Client: Which surface of the target does this nanobody cover?

The target, 3-oxoacyl-[acyl-carrier-protein] reductase: MTSRGVALVTGAARGIGRTIARRLADDGYDIAINDPKSSLSELDNVTKEIGSKGRNVVRITADITEEVQVKEMIPFVVEKLGGLDVMVANAGICPLSPLVETSSELLDNAMAVNVRGTMLCYKYAAKQMIAQGRGGRIVGASSVAGKRPFLLGSAYVASKFAVRGLTQVAAMELGKHGITVNAYAPGFIKTEMLEDVERSMNMEPGAFVEASISTLAIPRLGETEDIAELVSFLVSKKAGYITGQTFSSDGGWL

The starting nanobody: EVQLVESGGGLVQPGGSLRLSCAASGFPPPIFVIIGWVRRAPGKGEELVARIIPRSGSTSYADSVKGRFTISADISKNTAYLQMNSLRVEDTAVYYCARWDIVSPEEPTVLGYWGQGTLVTVSS

The predicted pose of the binder on its target:
Amino acid sequence: MTSRGVALVTGAARGIGRTIARRLADDGYDIAINDPKSSLSELDNVTKEIGSKGRNVVRITADITEEVQVKEMIPFVVEKLGGLDVMVANAGICPLSPLVETSSELLDNAMAVNVRGTMLCYKYAAKQMIAQGRGGRIVGASSVAGKRPFLLGSAYVASKFAVRGLTQVAAMELGKHGITVNAYAPGFIKTEMLEDVERSMNMEPGAFVEASISTLAIPRLGETEDIAELVSFLVSKKAGYITGQTFSSDGGWL
Amino acid sequence: EVQLVESGGGLVQPGGSLRLSCAASGFPPPIFVIIGWVRRAPGKGEELVARIIPRSGSTSYADSVKGRFTISADISKNTAYLQMNSLRVEDTAVYYCARWDIVSPEEPTVLGYWGQGTLVTVSS
């Protein structure tokens, strides 16, 4: 029944966030999972799955773009689970539009979710960890789009580059408190949506996958478990000298 | 302005050959591209007859054209080709160059582009 600590994962209803939350539960953390209210059904499913592993788990429907909601989320986690040792700021969006058609609203939304939401999670998790006086681990979600540009990605790329900068500054300021701050940068991750797109275009199965992996050193799509393995290490005590870094998990895509 | 310009269509007798070309211009660099040929015969739907992934050279063909048609690409000329041999009357169709650009890795977005088409008529 020994807890390894308390981990909070945002964007945990599906995808990478869900797999990180499951992996940290398997590692022995008590888990707080968050997503907006619109994802409550999926978030409840993840809650049941983690609870079946014998870990303490709570769910929080909060909009990470709203500072009051993030500020209130942290004390709720502490009340229900006894503290906060790991913050995984995973929530994000990927809006795409040609530069000349990108509205200020599309840009503002990408910045609000990917940048402000990440910064607020860093800020309030760090305040709690400093008050606890036992260090901590903070991990953000960048992307290969945080290291290189992509067509149609002006708002998205800008936001994911910004996460790298936030991560570096947070690491510089928080290291003296025994808190590390890092980010992961996923590449091509397997999704069921590619098969749907192939069918809609009368393309044979696997063609878009084959195109996507054609320049990867490891010739397969990434899986959410590939990211979760990296996060599991980054939040461990053995990663205590690693901070300020954004790690590509992209199969060697350059 | 992005363009796919087909050429090489025309009238040919059964058993003859044609070479279609698709010249691409004005495309910003995508992450990955697939180029193909889709045909529409009178009174019939669309059929993807061939496609190529230019960077790997991987190709695929519809069963109806295997062994007779060959797709290729010249990356330096930004041009794809369809060599059509042993043509049959049922190959009569408008042939469209199609291009699919994959532009996002995490939430894959595929943009499709089409040329105006070139008519191939196979008749005696």
């Amino acid at each position: 029944m020994t807890s390894r600590g308390v981990a909070l994962v945002t964007g945990a209803a599906r995808g990478i966030g869900r797999t990180i939350a499951r992996r940290l539960a398997d590692d022995g953390y008590d888990i707080a999972i968050n997503d907006p209210k619109s994802s409550l059904s999926e978030l409840d499913n993840v809650t049941k799955e983690i609870g079946s592993k014998g870990r303490n788990v709570v769910r929080i429907t909060a909009d990470i773009t709203e500072e009051v909601q993030v500020k209130e989320m942290i004390p709720f986690v502490v009340e229900k689970l006894g503290g906060l040792d790991v913050m995984v700021a995973n929530a994000g969006i990927c809006p795409l539009s040609p530069l000349v058609e990108t509205s200020s609203e599309l840009l503002d939304n990408a910045m609000a979710v990917n940048v402000r939401g990440t910064m607020l999670c860093y800020k309030y998790a760090a305040k709690q960890m400093i008050a606890q006086g036992r260090g901590g681990r903070i991990v953000g979600a960048s992307s290969v789009a945080g290291k290189r540009p992509f067509l149609l990605g002006s708002a998205y790329v800008a936001s994911k580059f910004a996460v790298r900068g936030l991560t570096q500054v947070a690491a510089m300021e928080l290291g003296k408190h025994g808190i590390t701050v890092n980010a992961y940068a996923p590449g091509f991750i397997k999704t069921e949506m590619l098969e749907d797109v192939e069918r809609s275009m009368n393309m044979e199965p696997g063609a878009f996958v084959e195109a996507s992996i054609s320049t990867l050193a490891i010739p397969r799509l990434g899986e959410t478990e590939d990211i979760a393995e990296l996060v599991s290490f980054l939040v461990s005590k053995k990663a205590g000298y690693i901070t300020g870094q954004t790690f590509s998990s992209d199969g060697g895509w350059l | 302005e992005v363009q796919l310009v087909e050429s090489g269509g025309g009238l040919v007798q059964p058993g003859g050959s044609l070479r279609l070309s698709c010249a691409a211009s004005g495309f910003p660099p995508p992450i990955f591209v697939i180029i193909g040929w889709v045909r529409r015969a009178p009174g019939k739907g669309e059929e993807l007859v061939a496609r190529i992934i230019p960077r790997s050279g991987s190709t695929s063909y519809a069963d109806s054209v295997k062994g007779r048609f060959t797709i290729s690409a010249d990356i330096s000329k930004n041009t794809a080709y369809l060599q059509m041999n042993s043509l049959r009357v049922e190959d009569t169709a408008v042939y469209y160059c199609a291009r699919w650009d994959i532009v996002s890795p995490e939430e894959p977005t595929v943009l499709g582009y089409w040329g105006q088409g070139t008519l191939v008529t196979v008749s005696s």

Consultant: A largely hydrophobic one, including target F150, L151, F188, M203, F208 and W253, with polar spots at S143 and Y156 and the acidic E204 and E210. Numbering is sequential along each chain, not an antibody scheme. All structures and binding changes here are computed, not measured.

Client: After the binder mutations R51S, I53F and L111I, does binding go down?

Consultant: Yes, it is predicted to, so the start stays. In the binder's CDR2, R51 forms salt bridges with target E204 and E210, and I53 rests against E210 and A211; in CDR3, L111 meets target L152. The variant has no reliable pose, so lost charge pairing is only a plausible cause.

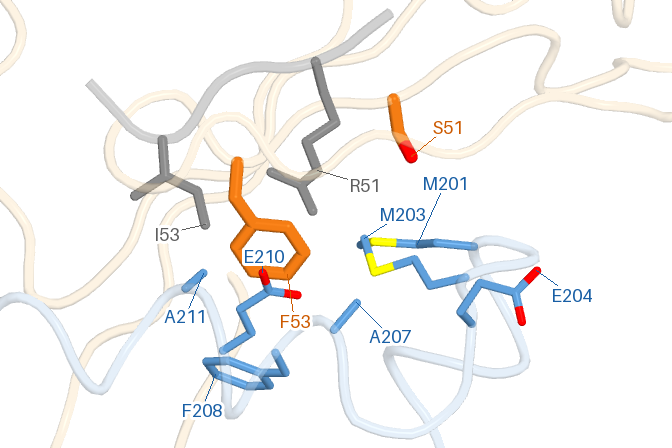
Binder I53F and R51S near target E204, E210 and A211, with old side chains gray, new ones orange and target residues blue. Each close-up shows one of several predicted models, with close polar atoms joined by dashes; the text counts only contacts that most of the models share.

Client: Would I31L and I34W make the binder better?

Consultant: Probably not; it looks worse than the start. In CDR1, I31 touches target F150, F188 and W253, and I34 touches M203, F208 and A211. Tryptophan may be too bulky there, but the variant cannot be placed confidently.

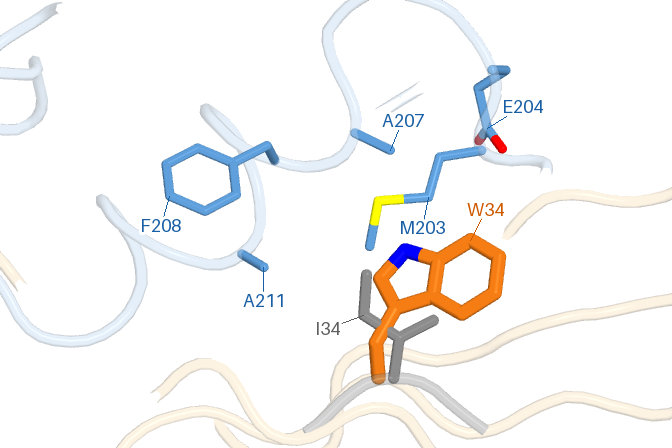
Binder I34W near target M203, F208 and A211.

Client: What happens when the binder carries I31V, E106D and E107V?

Consultant: Binding probably improves, making this the best design so far. In CDR3, D106 keeps the hydrogen bonds to target S143 and Y156 and adds contact with G187. Binder V107 still meets target C94, perhaps more comfortably without a charge, while V31 retains only target W253. Binder W100 also gains a hydrogen bond to the target's M201 backbone. No single mutation can take the credit.

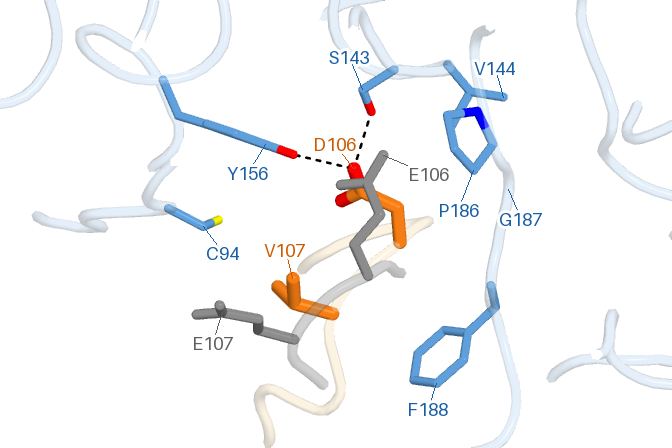
Binder E106D and E107V near target C94, S143 and Y156.

Client: With F32L, I34D and I53V, does it bind more tightly than that design?

Consultant: No; predicted binding is far weaker. Beforehand, all three positions touch target A211, with F32 also reaching S212 and T215. No dependable pose emerges, though putting aspartate against target A207 and A211 could bury an unpaired charge.

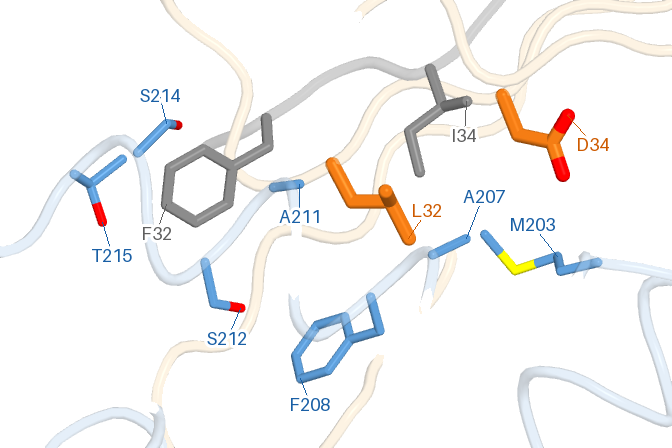
Binder F32L and I34D near target A207, A211 and T215.

Client: After V31I and P108W, does binding drop?

Consultant: No, it is predicted to rise, and both carry forward. Binder P108 touches target L194, V197 and F208. The much larger W108 reaches F188, L194, F208, S212 and L221 and hydrogen-bonds to the I189 backbone, seemingly filling a hydrophobic pocket. The restored binder I31 regains target F188 and may contribute too.

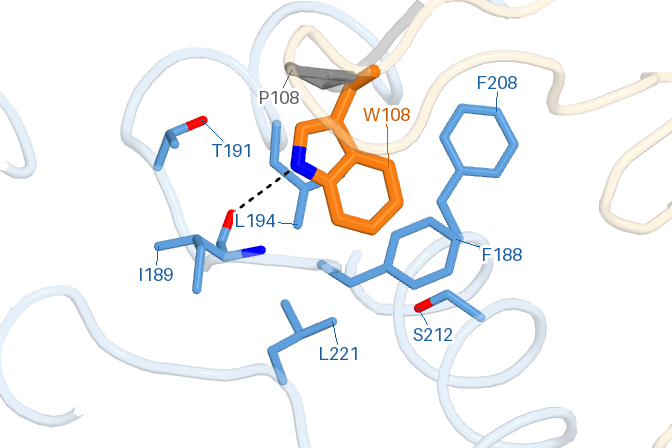
Binder P108W near target F188, I189, L194, F208 and L221.

Client: Would I53L and D106F improve it?

Consultant: Probably not; it looks worse. Binder L53 keeps isoleucine's partners. F106 lies against target V144, F150, Y156 and G187 but cannot make aspartate's hydrogen bonds to S143 and Y156, suggesting that extra packing does not replace them.

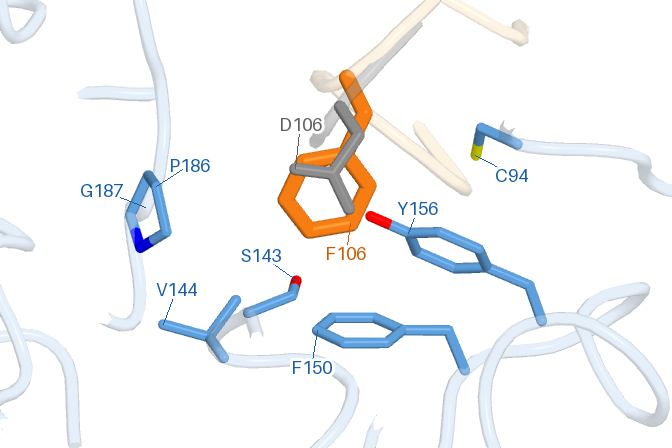
Binder D106F near target S143, V144, F150 and Y156.

Client: What happens with R51Y and P105M?

Consultant: Binding probably deteriorates sharply. Binder Y51 trades the salt bridges for contact with target M203. M105 keeps target F188 and W253 but leaves F150 for V144 and G187, and binder W108 loses its backbone hydrogen bond. Proline's rigidity may help shape CDR3, though either mutation could be responsible.

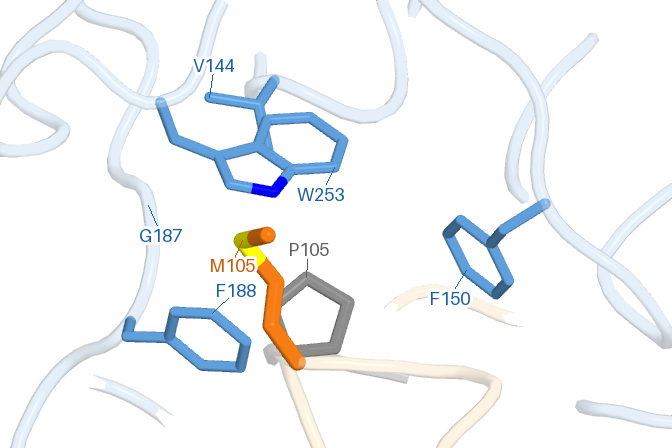
Binder P105M near target V144, F150, F188 and W253.

Client: Does the V33T and S104A variant bind more tightly than the best design so far?

Consultant: No, modelled binding is essentially unchanged, and neither is kept. Binder position 33 makes no consistent target contact either way, and alanine at 104 touches target F150 as serine does, so the hydroxyl seems dispensable.

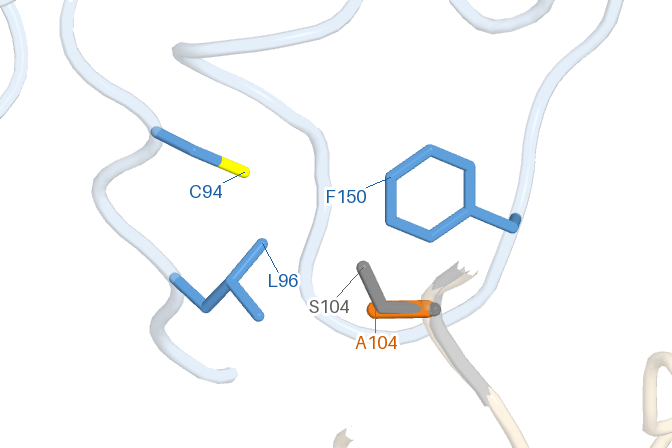
Binder S104A near target C94, L96 and F150.

Client: After S56Y and S104Y, does binding go down?

Consultant: Yes, steeply in the prediction. Binder S56 only grazes target S214, and S104 sits against target F150. Tyrosine may not fit at one or both sites, but without a trustworthy pose that remains a guess.

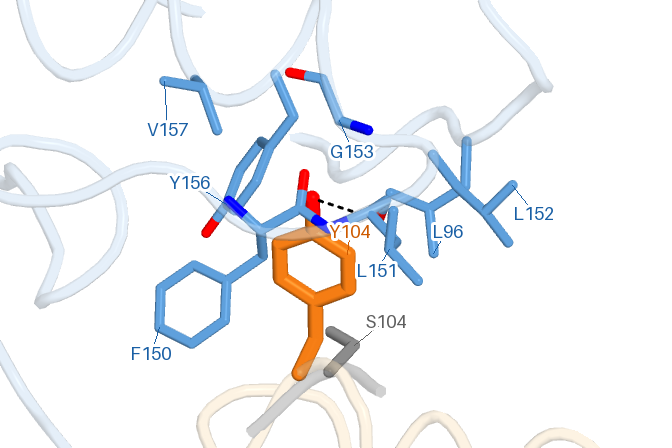
Binder S104Y near target L96, F150 and Y156.

Client: Would V103L, D106I and W108P make the binder better?

Consultant: Probably not; it looks far worse. Binder L103 still meets target L151 and L152. However, I106 forfeits the hydrogen bonds to target S143 and Y156, and P108 reaches only target M193 and L194. Losing both the polar anchor and the pocket filling likely explains the fall.

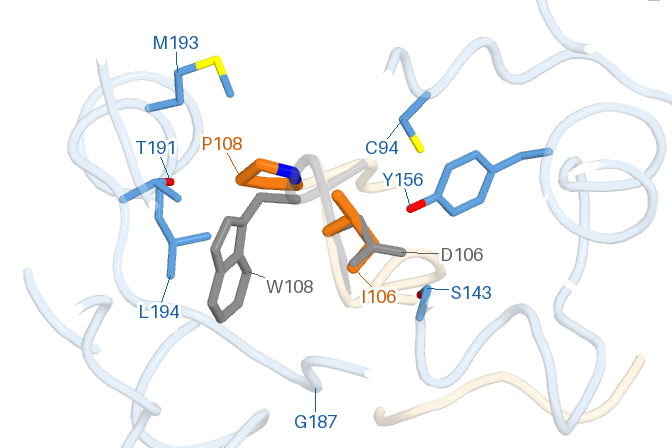
Binder W108P and D106I near target S143, Y156, M193 and L194.

Client: What happens to binding with D106T and W108V?

Consultant: It probably deteriorates. Although polar, binder T106 merely brushes target S143 and Y156, and V108 retains only L194 among tryptophan's target partners. Apparently these short, branched side chains cannot stand in for the carboxylate and the large ring.

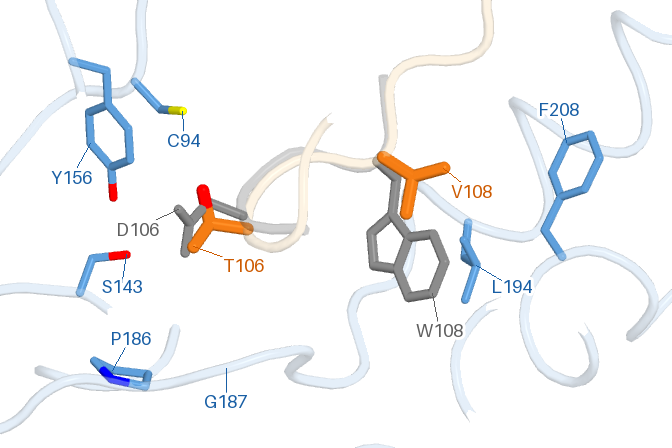
Binder W108V and D106T near target S143, Y156, L194 and F208.

Client: Does the P105E and D106E variant bind more tightly?

Consultant: No; computed binding is weaker. Binder E105 keeps proline's contacts with target F150, F188 and W253, which places a charge among aromatic rings, probably at a cost. Binder E106 hydrogen-bonds to target Y156, but the bond to S143 is lost.

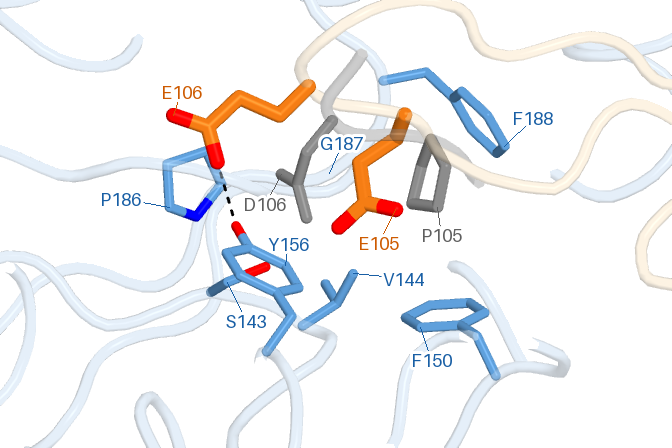
Binder P105E and D106E near target S143, F150, Y156 and F188.

Client: After F32A and D106E, does binding fall?

Consultant: No, it is expected to rise, and this becomes the best design so far. Here, beside proline, binder E106 bonds to both target S143 and Y156, which points to P105E as the previous variant's problem. Binder A32 keeps target A211 but gives up F188, S212 and T215, while W100 gains target F208. These contacts do not clearly explain the gain.

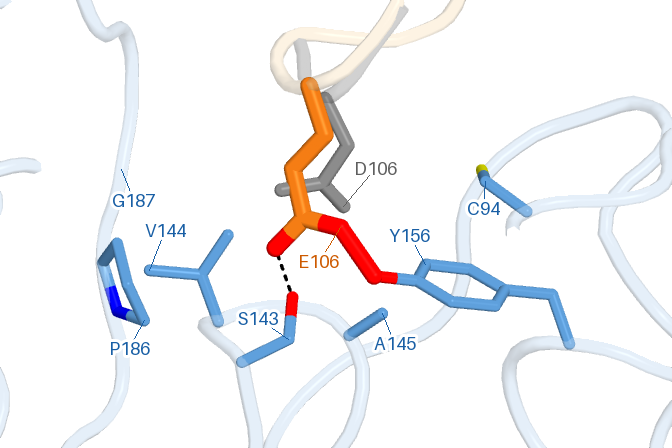
Binder D106E near target S143, Y156 and G187.

Client: Would R51Y and S104G improve on that?

Consultant: Probably not; it looks unchanged, so neither is kept. Binder Y51 replaces the salt bridges with a hydrogen bond to target E204 and packing against M203, E204 and A207. Position 104 hardly touches the target before or after. This suggests P105M drives the earlier drop with R51Y, although the backgrounds differ.

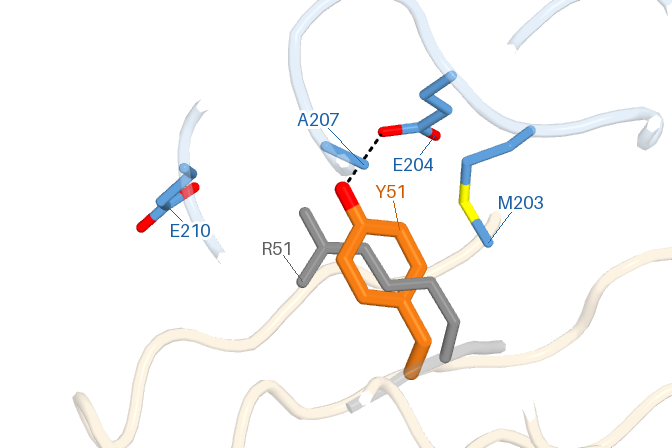
Binder R51Y near target M203, E204, A207 and E210.

Client: What happens when it carries V103F and T109I?

Consultant: Binding probably worsens. Binder F103 keeps target L151 but loses L152, I109 meets target L96 as threonine does, and binder P105 loses target W253. The added bulk may nudge CDR3 out of position.

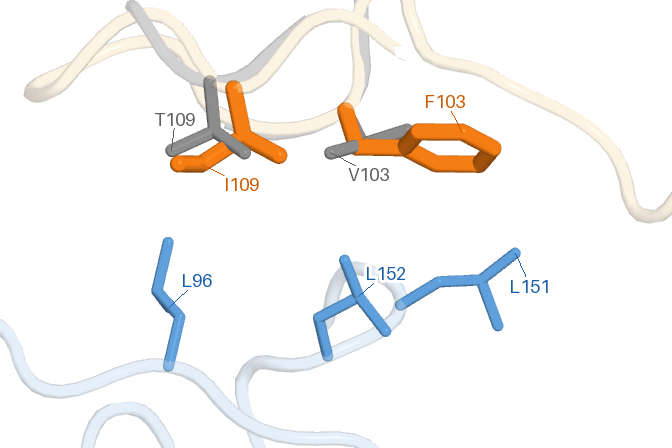
Binder V103F and T109I near target L96, L151 and L152.

Client: Which design is best overall?

Consultant: The one differing from the start by F32A, E107V and P108W: EVQLVESGGGLVQPGGSLRLSCAASGFPPPIAVIIGWVRRAPGKGEELVARIIPRSGSTSYADSVKGRFTISADISKNTAYLQMNSLRVEDTAVYYCARWDIVSPEVWTVLGYWGQGTLVTVSS

It is predicted to bind far better than the start, with moderate confidence in the modelled interface.

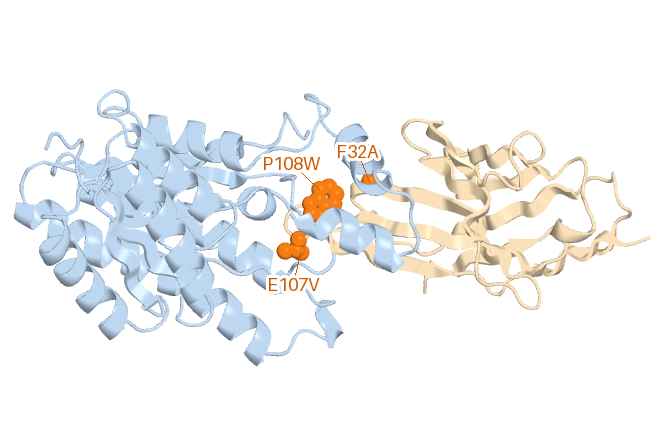
The final complex, with the target pale blue, the binder pale orange and side chains that differ from the start as orange spheres.

Client: So what does this target want from a binder?

Consultant: The predictions favor a CDR3 with a polar anchor amid hydrophobic packing: aspartate or glutamate at 106 for target S143 and Y156, tryptophan at 108 among target F188, L194, F208 and L221, and proline at 105 against the target's aromatic rings. Valines suit binder 103 and 107, while W100 and V110 cover target M201 and F208.

Elsewhere in the binder, they favor isoleucines at 31, 34 and 53, and alanine suffices at 32. Position 51 pairs with the target's acidic patch as arginine, though tyrosine can be tolerated. They argue against losing the carboxylate at 106, shrinking 108, putting acids at 34 or 105, or placing large aromatics at 34, 103 or 104. Since every variant combines mutations, each of these preferences is an inference.